# Fitting an antibody to a Zn-ribbon protein

A loop lysine, surrounded by side chains from both antibody chains, marks this site on the DUF2116 family Zn-ribbon domain-containing protein from Bacteroidota. All structures and binding effects here are computed, and would need experiments to confirm them.

Target: MGDTRKCLECGSEIYGRVDKKFCSDQCRNTYNNRIHADSNAYIRKVNYLLRKNRRILEELLEHTEKDARRVHKSKLTDKGFSFDYYTNIYKTKSNKYYYFSYEYGFTKLDDDYFTVVKREDYLK

Starting antibody Fv: VH: EVKLVESGGGLVQPGGSLKLSCATSGFNVNDALMYWVRQNSEKRLEWVAFIKPRSIETFYADIVKGRFTISRDNAKNTLYLQMSRLKSEDTAMYYCTRLVVDISNSDRAVDYDNDWGQGTLVTVSA VL: DIQMTQTTSSLSASLGDRVTISCRASQDIEINLNWYQQKPDGTVKLLIFYASNLQSGVPSRFSGSGSGTDYSLTISNLEQEDIATYFCQQDGIRPSTFGGGTKLEIL

In silico complex, binder last:
């Protein structure tokens, strides 16, 4: 165990300094590239979901004359809206919460309805 | 107190032009969704045009598109409707309306402030 | 365009009555429905927004209900000042559209 060390990428035995983790520069580079790609993929996934949510809310308001509209939950879920991610929260004076993807936000109402809004002062 | 006063209506021949004004006070015309809505002799209401708050975006009913232009003058706190190539079907009472949508103070998620003027009559008669 | 239908164009009732005015949309408008009162002198005010939310300053004897395509305005304990024409309007899908109105008369 402590006497037999294996490369973190290929599993070959490694010799030399006790802090050596790879059998070659090629294995070290391959391992590090894979780990960074995983982290970057997660960041890109979250960014994609935030932009998608913003676009969904924007499109719902493009159908109306004003910066607020009520929609049934299916208008969000059918387009793949993610309720897990938002950029910030706005708390009203009556302690209701709006969840924003940038300048577009939503809040849940009773009976599977949502209010969708736009707040441009969020960008300041 | 919010006040909207329309003017500029009158009798005009088909093909003529008129410019309606809506003088406003008690609020900033740039901060509200502003509409022109008309009511014909059969009492049917229809929206004609609107302009979004803090924006140059304007929208028109299909039946007036290309003939009517909504605008506002923020310095005079006044909304306008320029009407051209008028038809007998344009005969109506024209109302200026204000809508402000507020999410900051509402237990109901959204509150409305809505006000209508008293209207100005446009008659298009051959 | 979404057609808004108020099948009753005129309605007569007595003081103190409970009246209900109906409004039907040609498709689901998801409670994006307003009610307006137009007095005989032509003045218009908003009574109800989002189908059931009472506008500030409107007496509590007014109420709204409905969902989907079917909506109603109810006036309980009818008073003389309620003589007016009542219009529904959808504003969920552009262009916004109005019903034809229901004229309420007191016997």
């Amino acid at each position: 165990m402590g006497d037999t060390r294996k490369c973190l990428e290929c599993g070959s035995e490694i010799y030399g300094r006790v802090d050596k983790k790879f059998c070659s520069d090629q294995c070290r580079n391959t391992y590090n590239n894979r780990i960074h790609a995983d982290s970057n993929a997660y960041i890109r996934k979250v960014n994609y979901l935030l932009r998608k949510n913003r676009r969904i809310l924007e499109e719902l308001l493009e159908h109306t004359e004003k910066d607020a509209r009520r929609v049934h939950k299916s208008k969000l879920t059918d387009k793949g809206f993610s309720f897990d991610y938002y950029t910030n929260i706005y708390k009203t004076k009556s302690n209701k919460y709006y969840y924003f993807s940038y300048e577009y936000g939503f809040t849940k109402l009773d009976d599977d309805y949502f209010t969708v809004v736009k707040r441009e002062d969020y960008l300041k | 107190e919010v006040k909207l006063v329309e003017s500029g209506g009158g009798l005009v021949q088909p093909g003529g032009s008129l410019k309606l004004s809506c003088a406003t006070s008690g609020f900033n015309v740039n901060d509200a969704l502003m509409y022109w809505v008309r009511q014909n002799s059969e009492k049917r209401l229809e929206w004609v045009a609107f302009i979004k708050p803090r924006s140059i975006e304007t929208f028109y009913a299909d039946i007036v598109k290309g003939r009517f232009t909504i605008s506002r003058d923020n310095a005079k706190n006044t909304l306008y409707l320029q009407m051209s190539r008028l038809k007998s079907e344009d005969t109506a009472m024209y109302y200026c309306t204000r809508l402000v949508v507020d999410i900051s103070n509402s237990d109901r998620a959204v509150d409305y402030d809505n006000d209508w003027g008293q209207g100005t009559l446009v008659t298009v008669s051959a | 365009d979404i057609q808004m239908t108020q099948t009753t164009s005129s309605l007569s009732a007595s003081l103190g009555d409970r009246v209900t005015i109906s409004c039907r949309a040609s498709q689901d408008i998801e409670i994006n429905l307003n009610w307006y009162q137009q007095k005989p002198d032509g003045t218009v005010k908003l009574l109800i927004f989002y189908a059931s939310n009472l506008q500030s300053g409107v007496p509590s004897r007014f109420s709204g209900s409905g969902s989907g395509t079917d909506y109603s305005l109810t006036i309980s304990n009818l008073e003389q000042e309620d003589i007016a024409t009542y219009f529904c309007q959808q504003d969920g899908i552009r262009p916004s559209t109005f019903g034809g109105g229901t004229k309420l008369e007191i016997l």

Numbering runs sequentially along each chain. Binder residues are labelled heavy-chain or light-chain; all others are the target's. Each variant is built on and compared with the reference, the best design so far.

## Heavy-chain N to D at position 105

Problem: Heavy-chain N105 touches and hydrogen-bonds to K93. Would adopting this variant improve predicted binding?

Solution: No, it is a lateral change. The aspartate's backbone bonds to S94, perhaps offsetting the lost K93 contacts.

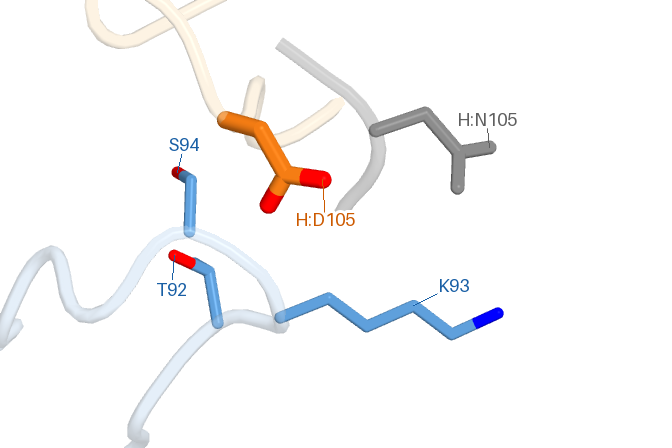
Heavy-chain N to D at position 105 near T92, K93 and S94, with the old side chain overlaid in gray, the new orange and the target blue. Only one of the repeated predictions is pictured each time, with dashes for its possible hydrogen bonds; a bond that most other predictions lack is treated as absent in the text.

## Heavy-chain L to D at position 99, light-chain N to W at position 32

Problem: Heavy-chain L99 rests against K66; light-chain N32 touches R70 and hydrogen-bonds to its backbone. Do these mutations help or harm predicted binding?

Solution: Neither, really. Aspartate salt-bridges K66, while tryptophan keeps the backbone bond and meets R69. Light-chain E30 loses its R69 salt bridge, so gains and losses may cancel.

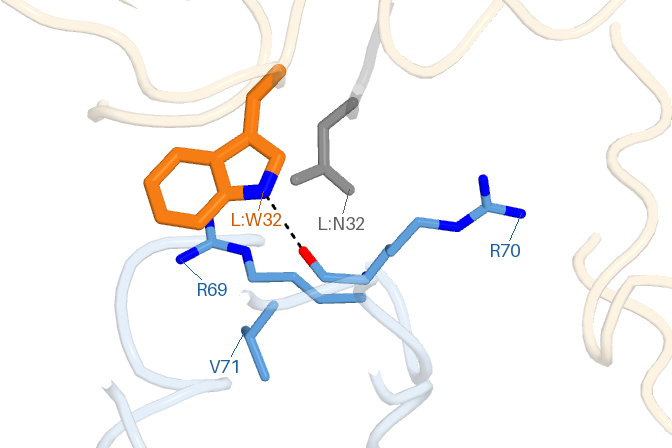
Light-chain N to W at position 32, with R69, R70 and V71.

## Heavy-chain L to P at position 33

Problem: Heavy-chain L33, in CDR-H1, leans on K66. Is proline a predicted gain, loss or neutral change?

Solution: A loss. Proline makes no lasting contact, and heavy-chain V101 also leaves K66. Its rigid backbone may disturb the neighbouring loops.

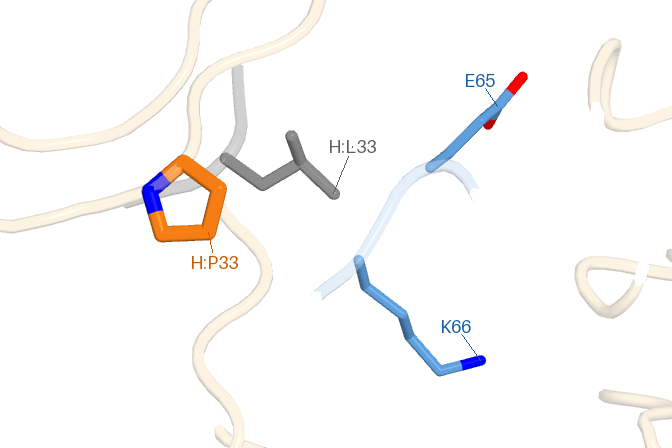
Heavy-chain L to P at position 33, with E65 and K66.

## Heavy-chain V to I at position 110, light-chain Y to H at position 50

Problem: Heavy-chain V110 grazes A68, Y98 and T115; light-chain Y50 lies against R70. Is it true that these mutations leave predicted binding unaffected?

Solution: Yes, essentially. Isoleucine stays peripheral. Histidine adds a hydrogen bond to R70, possibly balanced by one lost between light-chain G92 and R69.

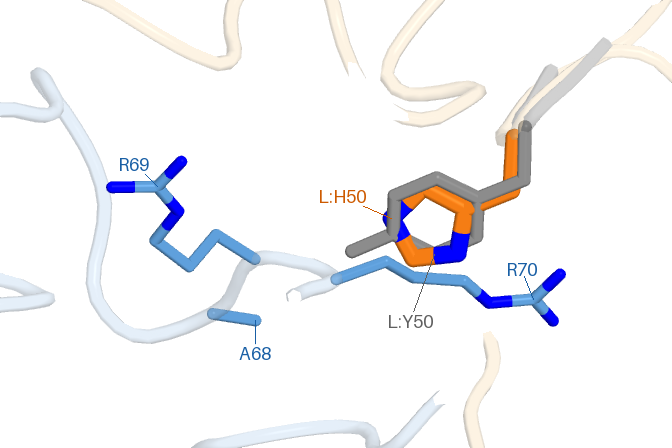
Light-chain Y to H at position 50, with A68, R69 and R70.

## Light-chain I to G at position 31

Problem: Light-chain I31, in CDR-L1, contacts R70 and Y113. With glycine, is the modelled complex more or less stable?

Solution: More stable, and this becomes the reference. Glycine only brushes R70, but the backbone of light-chain Y50 now bonds to that arginine. Removing bulk may let R70 settle better.

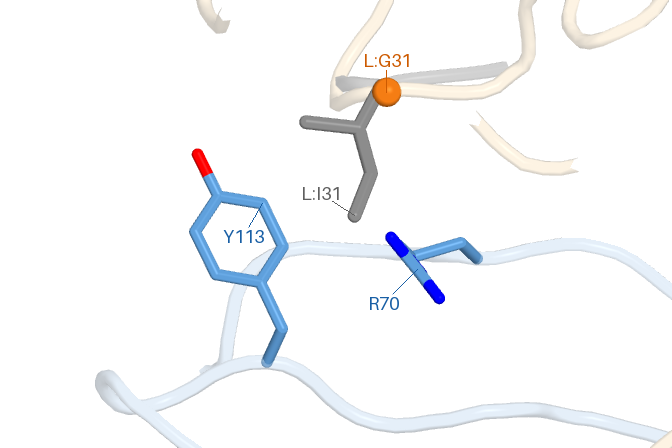
Light-chain I to G at position 31, with R70 and Y113.

## Heavy-chain S to W at position 106 and V to A at position 110

Problem: Heavy-chain S106 bonds through its backbone to S94; heavy-chain V110 now rests on A68. Would switching to this variant improve predicted binding?

Solution: No, it is a sideways step. Tryptophan covers T92, Y98 and T107, but the S94 bond and A68 contact go, plausibly an even trade.

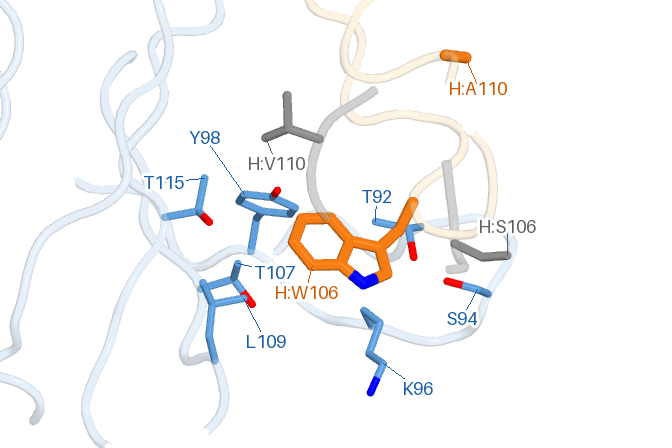
Heavy-chain S to W at position 106 and V to A at position 110, with T92, Y98 and T107.

## Heavy-chain Y to E at position 112

Problem: Heavy-chain Y112, in CDR-H3, touches and hydrogen-bonds to K66. Does glutamate help or harm predicted binding?

Solution: It helps, and is carried forward. Glutamate still lies against K66 and now forms a salt bridge, which probably suits the positive lysine better than a neutral hydroxyl does.

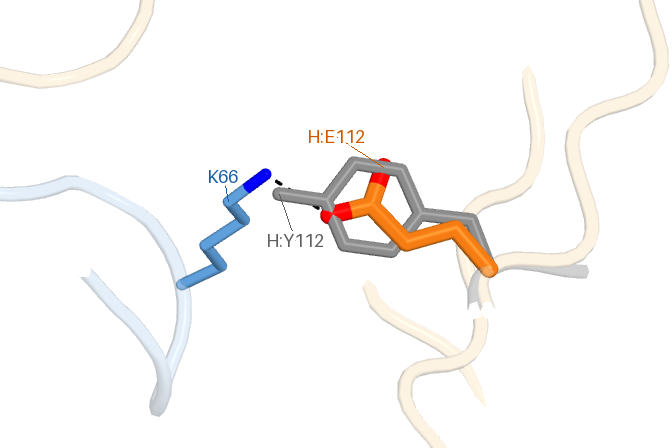
Heavy-chain Y to E at position 112, with K66.

## Light-chain N to F at position 32

Problem: Light-chain N32 touches R70 and bonds to its backbone. Label phenylalanine a predicted gain, loss or neutral change.

Solution: A large loss. The ring meets K66 and R69 but cannot hydrogen-bond. The tolerated tryptophan variant, though doubly mutated, keeps the R70 bond, suggesting that a donor matters here.

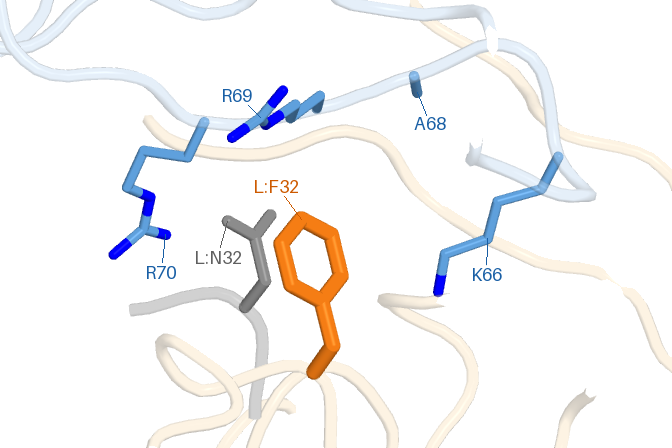
Light-chain N to F at position 32, with K66, R69 and R70.

## Light-chain R to K at position 94

Problem: Light-chain R94, in CDR-L3, bonds to the E62 and H63 backbones and touches E65. Is predicted binding unaffected by lysine?

Solution: Yes, essentially. Lysine preserves these contacts and adds packing against H63 and T64. Either long, positive side chain seems to serve.

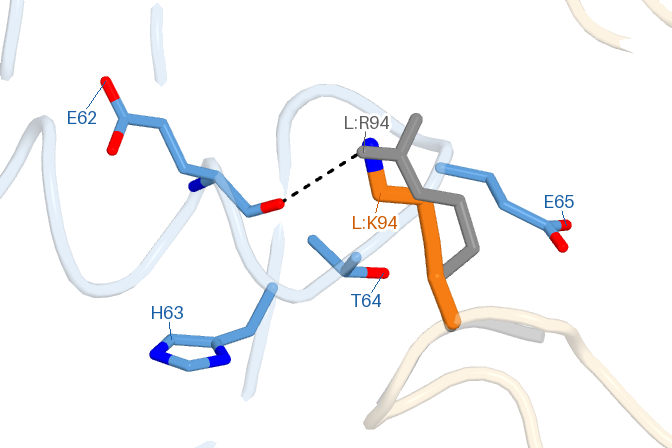
Light-chain R to K at position 94, with E62 through E65.

## Light-chain E to R at position 30

Problem: Light-chain E30 salt-bridges R69 and K75, touches V71 and Y113, and bonds to the H72 backbone. Would arginine make the modelled complex more or less stable?

Solution: Far less stable. Arginine merely skims R70, H72 and Y113. The salt bridges vanish, and this positive patch probably repels it.

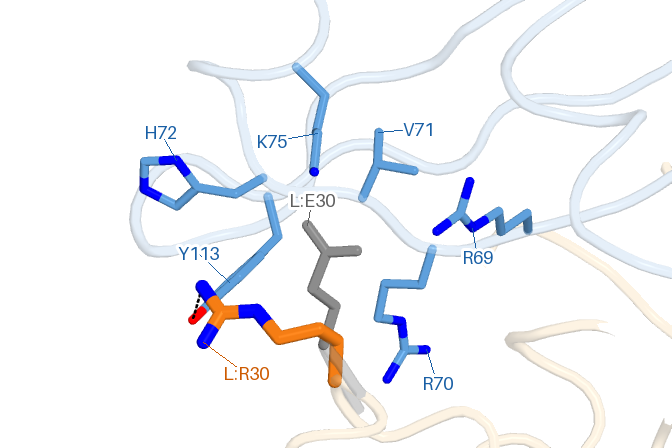
Light-chain E to R at position 30, with R69, H72 and K75.

## Heavy-chain R to Y at position 54

Problem: Heavy-chain R54, in CDR-H2, salt-bridges E120. Would replacing the reference with this variant improve predicted binding?

Solution: No, the two are about level. Tyrosine gives up the bridge and hardly reaches K124, suggesting that this edge of the site contributes little.

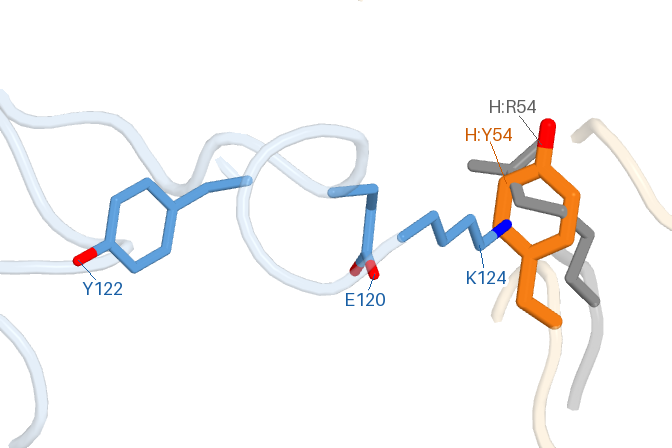
Heavy-chain R to Y at position 54, with E120, Y122 and K124.

## Light-chain G to Q at position 92

Problem: The backbone of light-chain G92 bonds to R69. Does glutamine help or harm predicted binding?

Solution: Neither. Glutamine loses that bond and makes only glancing contacts. New hydrogen bonds elsewhere, to K93 and the T64 backbone, may compensate.

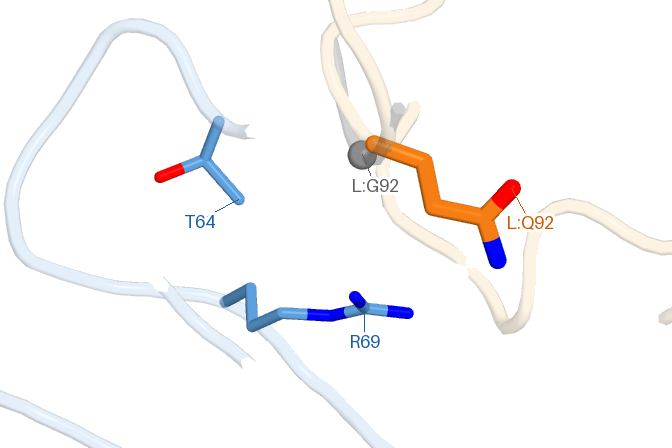
Light-chain G to Q at position 92, with T64 and R69.

## Heavy-chain V to I at position 101 and S to K at position 104

Problem: Heavy-chain V101 contacts K66; heavy-chain S104 grazes Y90, T92 and K93. Is this variant a predicted gain, loss or neutral change?

Solution: Neutral. Isoleucine also reaches A68. Lysine lies against Y90 and salt-bridges D121, but repulsion from nearby R119 may cancel any benefit.

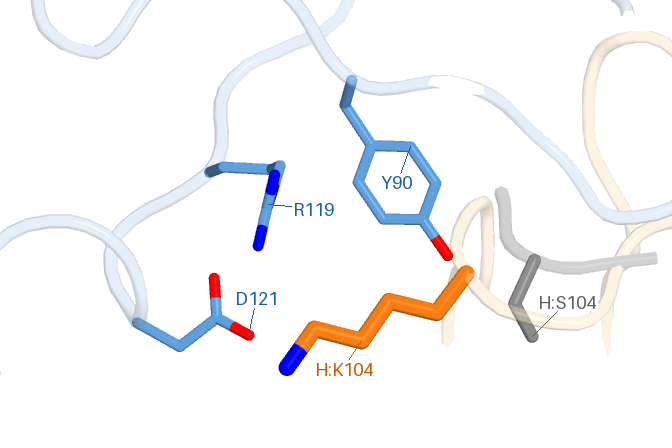
Heavy-chain S to K at position 104, with Y90, R119 and D121.

## Heavy-chain L to G at position 33

Problem: Heavy-chain L33 still leans on K66. Is it true that glycine leaves predicted binding unchanged?

Solution: Yes, essentially, although this contact and neighbouring hydrogen bonds to E65 disappear. Proline's earlier penalty therefore probably reflects backbone constraint more than the missing leucine.

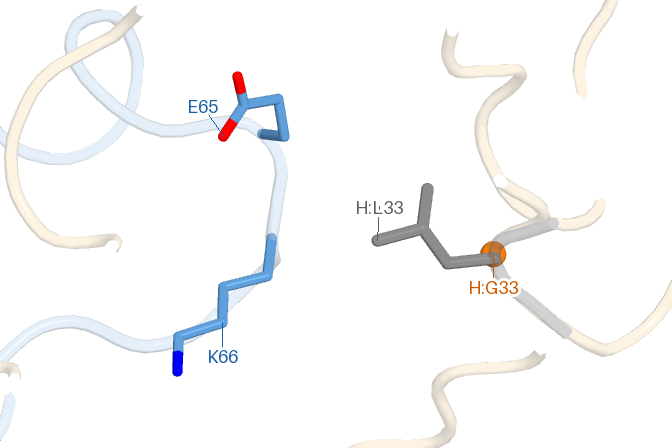
Heavy-chain L to G at position 33, with E65 and K66.

## Light-chain Y to Q at position 50 and D to Q at position 91

Problem: Light-chain Y50 contacts K66 and R70; light-chain D91 salt-bridges K66 and bonds to T64. With both glutamines, is the modelled complex more or less stable?

Solution: About equally stable. Light-chain Q50 nearly disengages. Light-chain Q91 loses the bridge but touches K66 and hydrogen-bonds to E65, perhaps making up the difference.

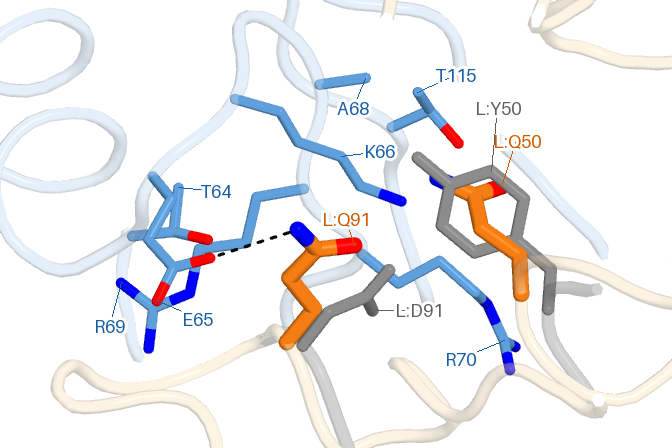
Light-chain Y to Q at position 50 and D to Q at position 91, with E65, K66 and R70.

## Heavy-chain A to G at position 109, light-chain Y to E at position 50

Problem: Heavy-chain A109 bonds through its backbone to Y98; light-chain Y50 contacts K66 and R70. Would adopting this variant improve predicted binding?

Solution: Yes, and it becomes the reference. Glycine keeps the Y98 bond, glutamate lies against R70, and heavy-chain K52 gains a salt bridge to D67. Loop flexibility or negative charge near R70 could explain it, but neither mutation is tested alone.

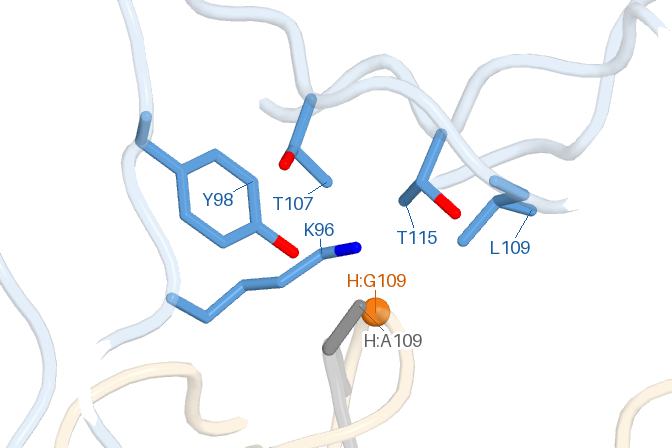
Heavy-chain A to G at position 109, with Y98, T107 and T115.

## Heavy-chain V to D at position 101, light-chain N to Y at position 32

Problem: Heavy-chain V101 touches K66; light-chain N32 touches R70 and bonds to its backbone. Do these mutations help or harm predicted binding?

Solution: They harm it greatly. Aspartate leaves K66 for A68 and R119. Tyrosine shifts onto R69 yet keeps the R70 bond, so a missing donor is not the explanation. Burying a charge or crowding by the ring might be, and the two cannot be separated.

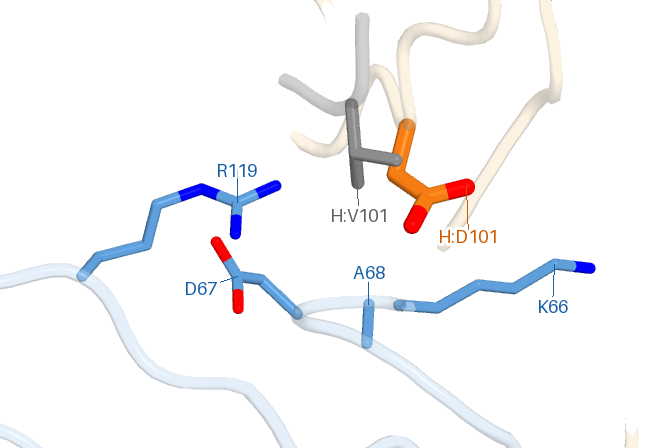
Heavy-chain V to D at position 101, with K66, A68 and R119.

## What this target wants

Best design: VH: EVKLVESGGGLVQPGGSLKLSCATSGFNVNDALMYWVRQNSEKRLEWVAFIKPRSIETFYADIVKGRFTISRDNAKNTLYLQMSRLKSEDTAMYYCTRLVVDISNSDRGVDEDNDWGQGTLVTVSA VL: DIQMTQTTSSLSASLGDRVTISCRASQDIEGNLNWYQQKPDGTVKLLIFEASNLQSGVPSRFSGSGSGTDYSLTISNLEQEDIATYFCQQDGIRPSTFGGGTKLEIL

It carries light-chain I to G at position 31 and Y to E at position 50, with heavy-chain A to G at position 109 and Y to E at position 112. Its predicted binding is far better than the starting design's, and its interface is modelled with confidence.

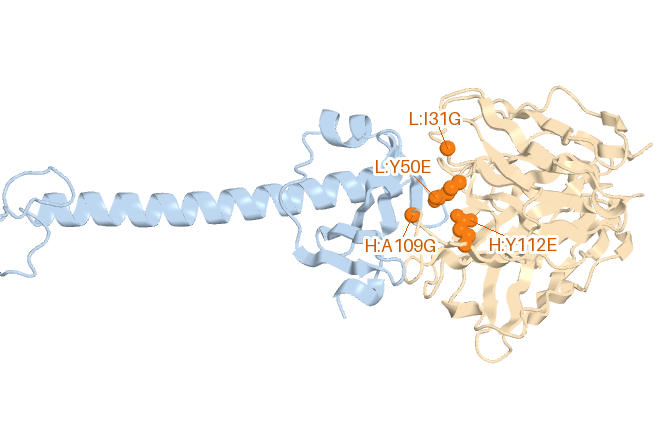
The final complex, with the target pale blue, the binder pale orange and the mutated side chains as orange spheres.

The predictions favor acidic side chains facing the target's positive residues: heavy-chain E112 at K66, light-chain E30 at R69 and K75, and possibly light-chain E50 near R70. Beside R70, they also favor glycine at light-chain position 31 and a hydrogen-bond donor such as light-chain N32.

The modelled interface also rests on aromatic heavy-chain Y35 and F50 against E65, hydrophobic heavy-chain I103 against Y90, Y98 and F100, and CDR-H3 backbone bonds along T92 to S94, though those three binder side chains are never varied.

The predictions disfavor arginine at light-chain position 30, phenylalanine at light-chain position 32, proline at heavy-chain position 33, and heavy-chain D101 combined with light-chain Y32. Extra contacts alone do not reliably improve computed binding.